The target was the ribonuclease P protein component from Cyanophyceae: MALPKRHRLTRNRDFVAVRRLGQRASSAVLRAGVRPRNSNGGRLPSRFGITVSQKVSKRAVVRNRLKRRVSAAIQALLPRLKNDLDVVIVLRSAAIQCDYEQLLQQLKQLLLELEVLNGDP

The starting binder was a nanobody of 119 residues: QVQLVESGGGLVQAGGSLRLSCGASGTVFNILRMGWYRQASGKQRELVASIWSDGYKDYADSVKGRFTISRDNAKNTVYLQMNSLKPEDTAVYYCKALLLVDDWTHSYWGQGTQVTVSS

Predicted structure:
């Protein structure tokens, strides 16, 4: 299931800003980066960009399946997201071997570390 | 490689002010973010304020309008001006710095400084 448009990071300059100026965290399965988006005092939805390189798989079907799994995991976490952030998620080769629940837990751990999620009550 | 030294904590009456400072020393390159977290007794450590390398400032909702973060880039020092202090601001305040080293972000923490606000 695709992320709602308001939560999608699409412009290359925004990906570059997260890569160059963002806080980073990683696991064996995922890398993630985060930085504030310019909201000018407003509360804007946080946005996500998901990338899978050809080094992970040369097959587009595989890369798109992984993107869809991560998008679904992000959607499960939407109620817990903080606002006003740009987040980039990069899948690593080990992600091919993960099922949805494993990806969700790995993503949740990284997003908590990066302060993208509100903490567990 | 990097050491953070906090100062400026102490005891103050409600309504009073304190200014915290945190100097970074050692192999200090490519600081992405510096800021302050606090931990009250029995509670989780929480973000208070931070300043990113491009000057963007974050504040917890509970301190907006009362606390001001600033940075002296020449000294690698961050300051937290705390005005209109309340008893609920009582906590150990920790400095945190995020550095980009090679392709990784590394976190460094200070030892903490106690802030106690009496009514």
């Amino acid at each position: 299931m695709a992320l709602p448009k308001r939560h999608r990071l699409t412009r290359n300059r925004d990906f570059v800003a997260v890569r160059r100026l963002g806080q980073r965290a990683s696991s064996a399965v995922l890398r993630a980066g985060v930085r504030p988006r310019n909201s000018n005092g407003g509360r804007l939805p946080s946005r996500f960009g998901i990338t899978v390189s050809q080094k992970v798989s040369k097959r587009a079907v595989v890369r798109n399946r992984l993107k869809r799994r991560v998008s679904a995991a992000i959607q499960a976490l939407l109620p817990r997201l903080k606002n006003d952030l740009d987040v980039v998620i990069v899948l690593r080769s080990a992600a091919i071997q993960c099922d949805y629940e494993q990806l969700l837990q790995q993503l949740k751990q990284l997003l908590l570390e990066l302060e993208v999620l509100n903490g567990d009550p | 490689q990097v050491q953070l030294v906090e100062s400026g904590g102490g005891l103050v009456q409600a309504g009073g002010s304190l200014r915290l400072s945190c100097g970074a020393s050692g192999t200090v390159f490519n600081i992405l973010r510096m800021g302050w977290y606090r931990q009250a007794s029995g509670k989780q450590r929480e973000l208070v304020a931070s300043i990113w390398s491009d000057g963007y400032k974050d504040y917890a909702d509970s301190v907006k309008g009362r606390f001001t973060i600033s940075r002296d880039n020449a000294k690698n020092t961050v300051y937290l001006q705390m005005n209109s202090l309340k008893p609920e601001d009582t906590a150990v305040y920790y400095c945190k710095a995020l550095l980009l080293v090679d392709d990784w972000t590394h976190s460094y923490w200070g030892q903490g400084t106690q802030v106690t606000v009496s009514s």

The site on the target was rich in basic residues. It comprised the stretch from Arg20 to Arg24, a strand and loop from Val34 to Ser39, and the loop residues Arg43, Lys82 to Asp84, and Glu115. Numbering runs sequentially along each chain and follows no antibody scheme. All structures and binding effects described here were computed, not measured. Each candidate was made from the running best, initially the starting binder.

## Candidate 1: Asp54→Tyr, Tyr56→Trp

Predicted binding by the variant carrying Asp54→Tyr and Tyr56→Trp trailed that of the running best. The mutations removed a negative charge from the binder's CDR2 and added aromatic bulk. Neither this candidate nor the starting binder could be placed reliably on the target, so contacts could not explain the decline.

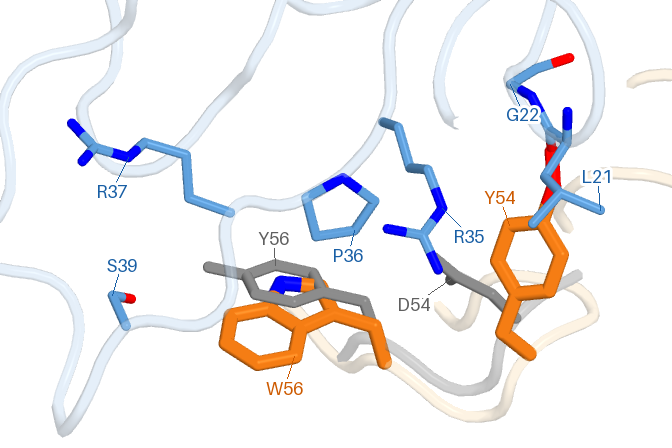
Asp54→Tyr and Tyr56→Trp, with the old binder laid onto the new pose, old side chains in gray, new ones in orange, and target residues including Leu21, Arg35 and Pro36 in blue. Dashes in these pictures mark polar contacts in a single prediction; the text goes by what most predictions agree on, which may be fewer bonds.

## Candidate 2: Asp54→Leu, Asp58→Ser, Leu98→Gly

The computed affinity conferred by Asp54→Leu, Asp58→Ser and Leu98→Gly fell short of the running best. CDR2 lost two acidic groups, and CDR3 lost a hydrophobic side chain. The binding geometry remained uncertain and offered no explanation, and the starting binder was retained.

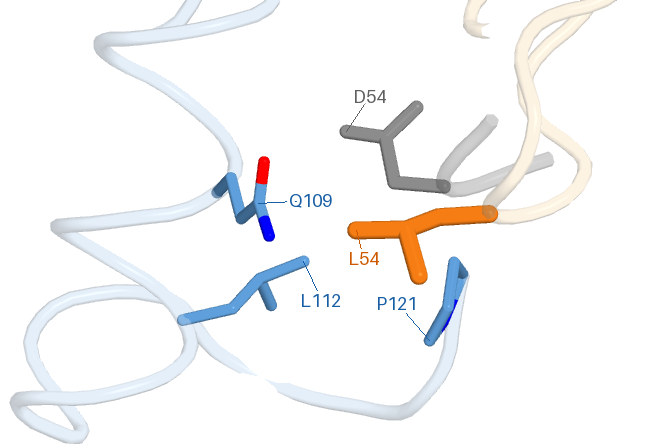
Asp54→Leu near target Gln109, Leu112 and Pro121, with the old binder laid onto the new pose.

## Candidate 3: Leu98→Val, Trp104→Tyr

Once Leu98→Val and Trp104→Tyr were made in CDR3, binding was expected to increase greatly. A well-defined complex emerged, in which binder Val98 rested against target Gln23 and binder Tyr104 grazed target Ser26. The smaller side chains may have let CDR3 settle along the target strand, although their contributions could not be separated. Both mutations were carried forward.

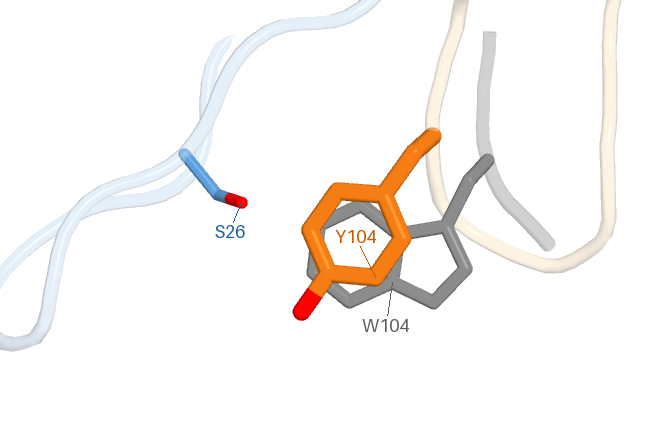
Trp104→Tyr beside target Ser26.

## Candidate 4: Leu32→Glu, Ser53→Phe, Asp54→Tyr

The prediction was that Leu32→Glu, Ser53→Phe and Asp54→Tyr weakened binding severely. In the running best, Leu32 of CDR1 lay against target Leu21 and Gln23. In CDR2, Ser53 brushed that same leucine, while Asp54 leaned on it and formed a salt bridge with target Arg35.

The candidate had no dependable placement. A charge beside a hydrophobic residue, two added rings and the lost salt bridge were all plausible causes.

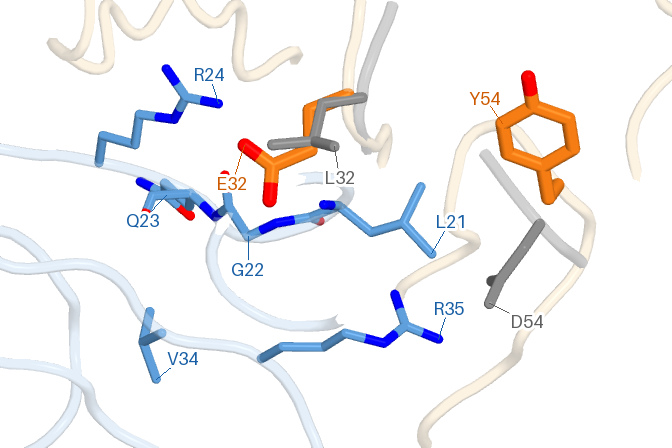
Asp54→Tyr and Leu32→Glu laid onto the earlier pose, near target Leu21, Gln23 and Arg35.

## Candidate 5: Leu32→Pro, Tyr56→Leu, Ser107→Arg

For Leu32→Pro, Tyr56→Leu and Ser107→Arg, the affinity forecast was a steep decline from the running best. Binder Tyr56 had covered target Pro36 and hydrogen-bonded to the backbone of target Arg37, while Ser107 in CDR3 had skimmed target Gln23. No clear binding mode survived. Leucine could not supply tyrosine's hydrogen bond, proline may have distorted CDR1, and arginine brought positive charge toward an already basic surface.

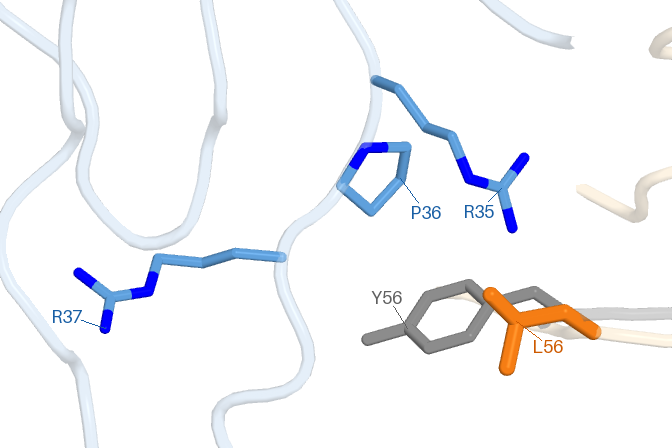
Tyr56→Leu laid onto the earlier pose, beside target Arg35, Pro36 and Arg37.

## Candidate 6: Ser53→Asp

Where Ser53→Asp was made in CDR2, modelled affinity dropped sharply. The serine had only brushed target Leu21, whereas the aspartate formed a salt bridge with target Arg35. Elsewhere, binder Thr105 lost its packing against target Arg24.

Binder Asp54 already paired with Arg35 in the running best, so the adjacent acids may have repelled each other or competed for one partner. Despite its salt bridge, the candidate was set aside.

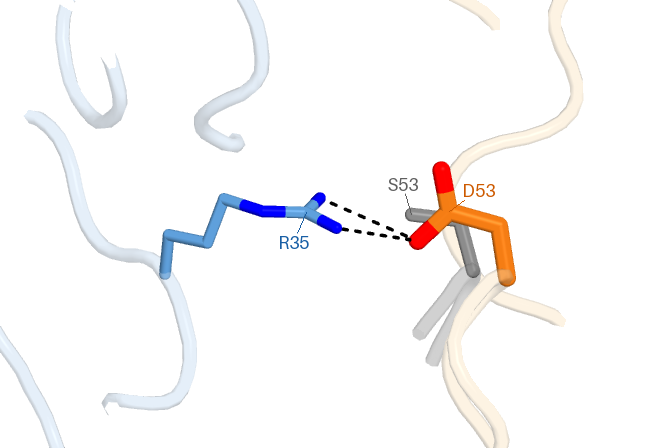
Ser53→Asp and target Arg35, with the old binder laid onto the new pose.

## Candidate 7: Leu32→Ser, Tyr104→Phe

Predicted binding with Leu32→Ser and Tyr104→Phe lagged far behind that of the running best. Binder Ser32 hardly reached target Leu21 and gave up the leucine's packing against target Gln23. Binder Phe104 stayed peripheral, grazing target Arg24 and Ser26, while framework Lys64 came near the like-charged target Arg43. Lost packing at position 32 seemed a likely cause, but was not tested alone.

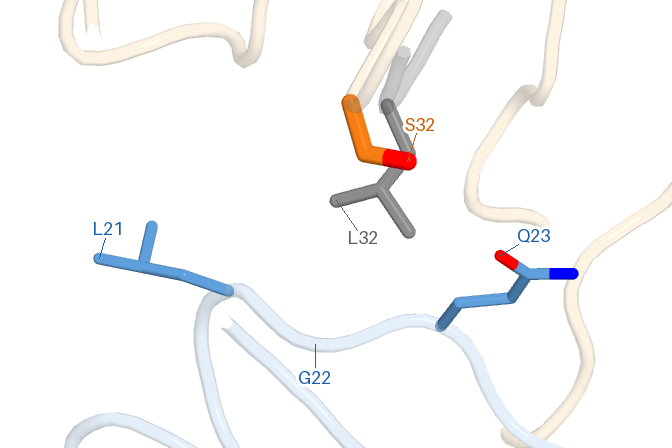
Leu32→Ser beside target Leu21, Gly22 and Gln23.

## Candidate 8: Tyr56→Glu, Val98→Ser

The computed affinity conferred by Tyr56→Glu and Val98→Ser was far below that of the running best. The binder lost both the ring that had covered target Pro36 and the branched side chain that had met target Gln23, and its position became uncertain. The polar replacements probably offered too little nonpolar surface, even though glutamate complemented the site's overall charge.

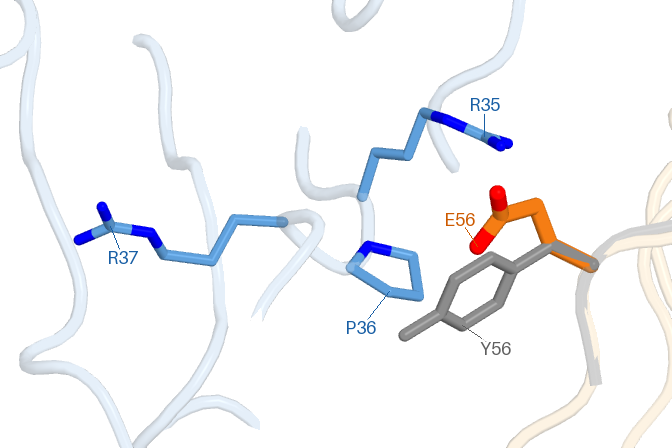
Tyr56→Glu laid onto the earlier pose, near target Arg35, Pro36 and Arg37.

## Candidate 9: Trp52→Tyr, Thr105→Asp

With Trp52→Tyr and Thr105→Asp in place, binding was expected to decrease greatly. In CDR2, Trp52 had spread across target Gly22, Arg35 and Pro36. In CDR3, Thr105 had nestled against target Gln23 and hydrogen-bonded to the backbone of target Arg24. The candidate yielded no trustworthy complex, perhaps because tyrosine covered less surface or because aspartate lacked threonine's methyl and hydroxyl groups.

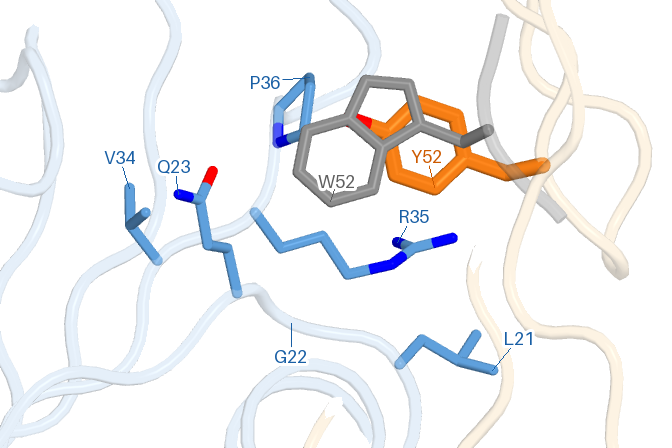
Trp52→Tyr among target residues including Gly22, Val34, Arg35 and Pro36.

## Candidate 10: Leu32→Ile, Arg33→Lys, Asp54→Asn

The expectation was that Leu32→Ile, Arg33→Lys and Asp54→Asn strengthened binding. In CDR1, Ile32 still pressed on target Gln23, though no longer on Leu21, and Lys33 preserved the arginine's hydrogen bond to Gln23 and salt bridge with target Glu115. Binder Asn54 gave up the aspartate's packing and salt bridge, only grazing target Arg35 and Pro36.

The gains lay elsewhere. Binder Trp52 reached target Val34, and binder Tyr56 packed against and hydrogen-bonded to target Asp84, although Thr105 lost its packing against target Arg24. This suggested a better seating of CDR2, attributable to no single mutation. All three were carried forward.

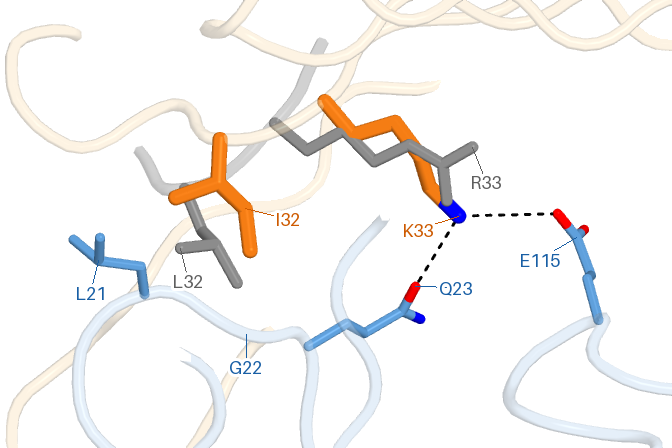
Leu32→Ile and Arg33→Lys with target Leu21, Gly22, Gln23 and Glu115.

## Candidate 11: Tyr56→Gly, Thr105→Tyr

For Tyr56→Gly and Thr105→Tyr, the affinity prediction was a large decline from the running best. Glycine removed the side chain that had engaged target Pro36 and Asp84. Tyrosine put a large ring where threonine had fitted against target Gln23 and the Arg24 backbone. Either a gap or crowding could have explained why the binder no longer had a definite placement.

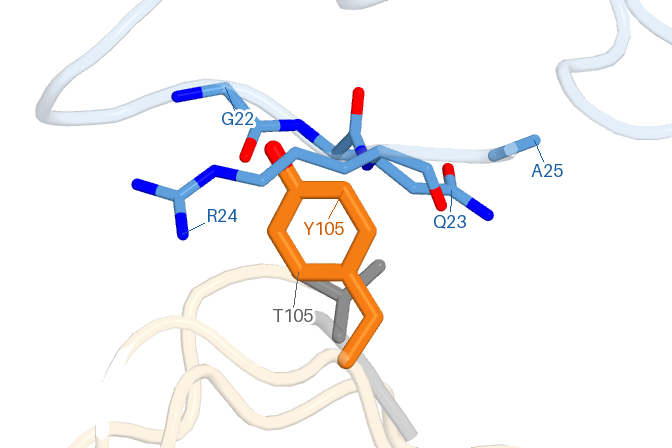
Thr105→Tyr laid onto the earlier pose, alongside target Gly22 through Ala25.

## Candidate 12: Val98→Ile

Where Val98→Ile was made, the binder's modelled affinity was roughly preserved. Both β-branched side chains sat against target Gln23, so the extra carbon apparently fitted without adding anything useful. The running best kept valine.

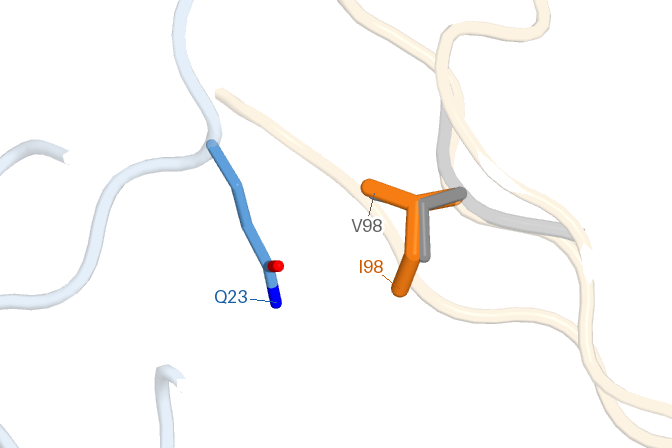
Val98→Ile beside target Gln23.

## Candidate 13: Ser53→Asp

Predicted binding by this Ser53→Asp variant surpassed that of the running best. The serine had made no consistent target contact, while the aspartate formed a salt bridge with target Arg35. Its neighbor Asn54 gained a hydrogen bond to the backbone of target Pro36 and another, through its own backbone, to target Asn38. The mutation was carried forward.

The same mutation had been strongly unfavorable in candidate 6. Of the three intervening changes, Asp54→Asn offered the simplest explanation: with a neutral neighbor, Asp53 could presumably engage Arg35 without a competing acid.

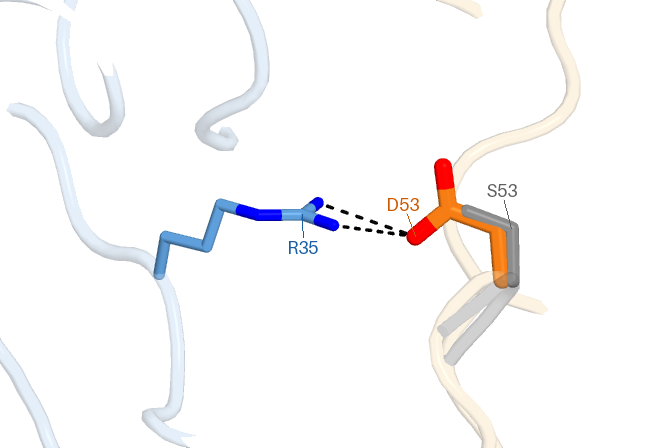
Ser53→Asp beside target Arg35.

## Candidate 14: Asp103→Asn, Ser107→Thr

The computed affinity conferred by Asp103→Asn and Ser107→Thr about equaled that of the running best. CDR3 position 103 hydrogen-bonded to target Arg24 through its backbone, which asparagine did too. Binder Thr107 lost the serine's faint contact with target Gln23, and binder Leu100 settled against target Leu21. Neither mutation was kept.

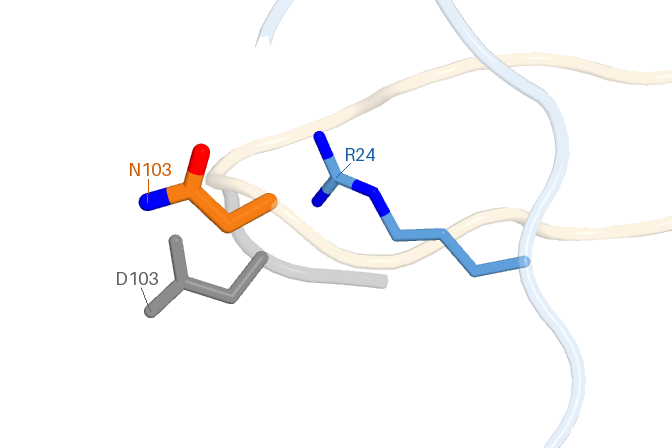
Asp103→Asn beside target Arg24.

## Candidate 15: Tyr104→His

Once Tyr104→His was introduced, binding was expected to stay about level with the running best. Either ring made only glancing contact with target Arg24, consistent with a position at the edge of the interface. Tyrosine was retained.

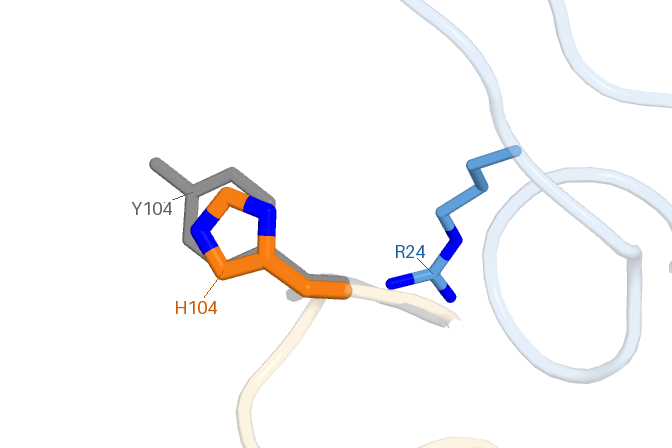
Tyr104→His near target Arg24.

## Candidate 16: Asp102→Glu

The prediction was that Asp102→Glu left binding essentially unchanged. This CDR3 residue also used its backbone to hydrogen-bond to target Arg24, which probably explained why a longer side chain mattered little. Aspartate stayed in the running best.

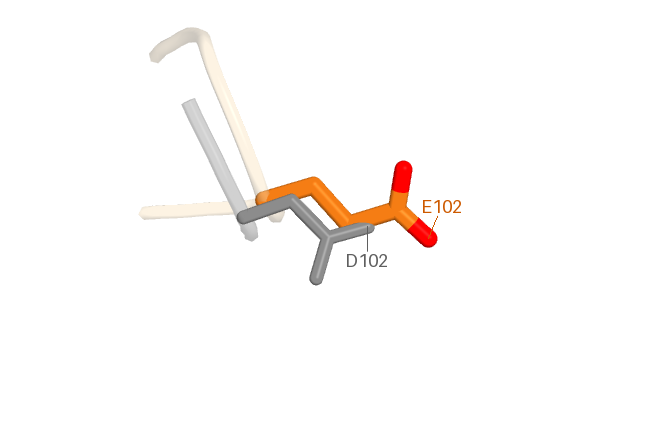
Asp102→Glu, with no target residue close enough to be drawn.

## Candidate 17: Asp53→Thr, Leu100→Phe

For Asp53→Thr and Leu100→Phe, the affinity forecast was a decline from the running best. In CDR3, Phe100 lay against target Leu21 and Arg24, which leucine had only brushed, and Thr105 regained its packing against Arg24. However, binder Thr53 lost the salt bridge with target Arg35, and Asn54 lost its hydrogen bonds to target Pro36 and Asn38. The added packing apparently could not replace that polar network, and the candidate was dropped.

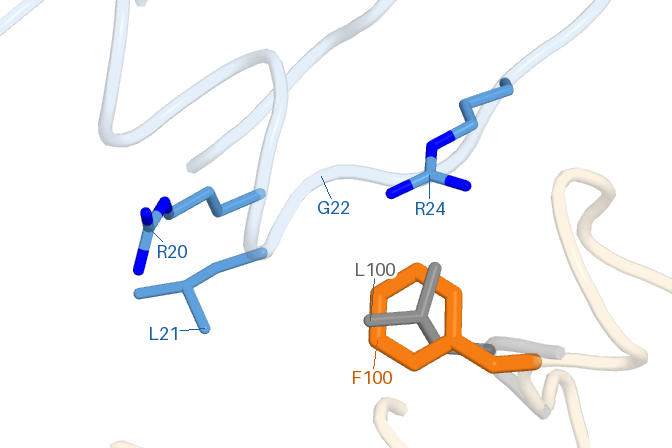
Leu100→Phe with target Arg20, Leu21, Gly22 and Arg24.

## Candidate 18: Ile32→Gly, Trp52→Tyr

Where Ile32→Gly and Trp52→Tyr were made, modelled affinity fell steeply. Glycine lost the packing against target Gln23, and tyrosine covered only target Pro36, whereas tryptophan had also spanned Val34 and Arg35. Binder Asn54 again lost its hydrogen bonds. Shrinking both side chains probably loosened CDR1 and CDR2 together, and neither mutation was kept.

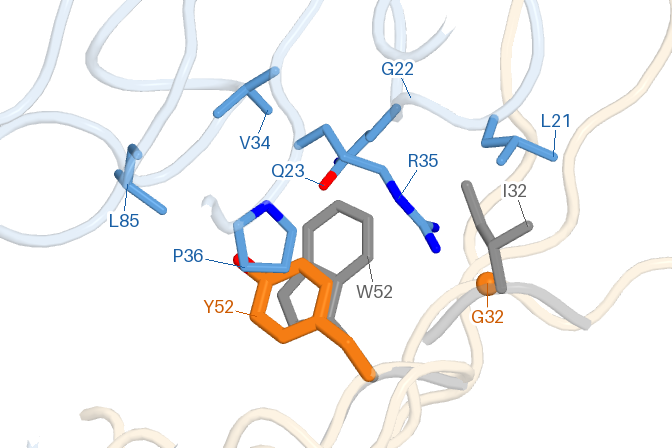
Trp52→Tyr and Ile32→Gly among target residues including Gln23, Val34, Arg35 and Pro36.

## The resulting design

Candidate 13 was the best overall and was predicted to bind far better than the starting binder. It carried Leu32→Ile, Arg33→Lys, Ser53→Asp, Asp54→Asn, Leu98→Val and Trp104→Tyr.

Its sequence was: QVQLVESGGGLVQAGGSLRLSCGASGTVFNIIKMGWYRQASGKQRELVASIWDNGYKDYADSVKGRFTISRDNAKNTVYLQMNSLKPEDTAVYYCKAVLLVDDYTHSYWGQGTQVTVSS

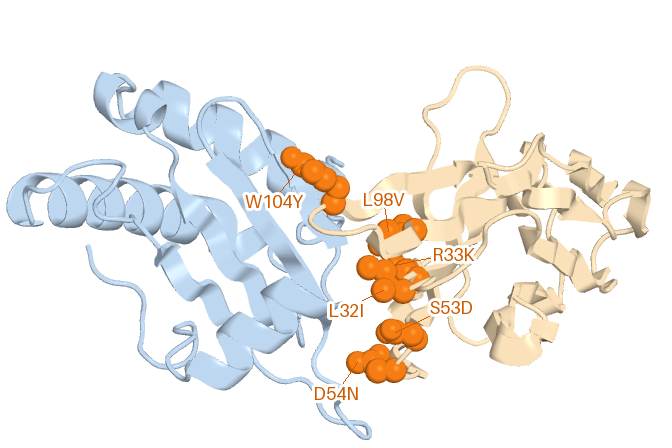
The whole final complex, with the target in pale blue, the binder in pale orange, and side chains that differ from the start as orange spheres.

## What this target wanted from a binder

Around target Gln23, the predictions favored branched binder side chains: isoleucine at 32, valine or isoleucine at 98, and threonine at 105. Target Glu115 paired with a basic residue at binder position 33 and hydrogen-bonded to framework Tyr37. Binder positions 102 and 103 held target Arg24 through their backbones and, like the peripheral position 104, tolerated the modest changes tried on the final design.

In CDR2, the predictions favored a broad tryptophan at 52 across target Val34 to Pro36, and a tyrosine at 56 reaching target Pro36 and Asp84. The preferred polar arrangement was an aspartate at 53 facing target Arg35, with a neutral, hydrogen-bonding asparagine at 54. Binder Asp58 added a salt bridge with target Lys82, while binder Lys64 near target Arg43 remained a possible repulsion that no mutation tested.

The predictions argued against adjacent acids at 53 and 54. They also disfavored candidates that put glycine, proline or a polar residue at 32, shrank Trp52, or replaced Tyr56 or Thr105, although each of those changes came with other mutations. On this basic site, added negative charge was favored only with a suitable partner and compatible neighbors.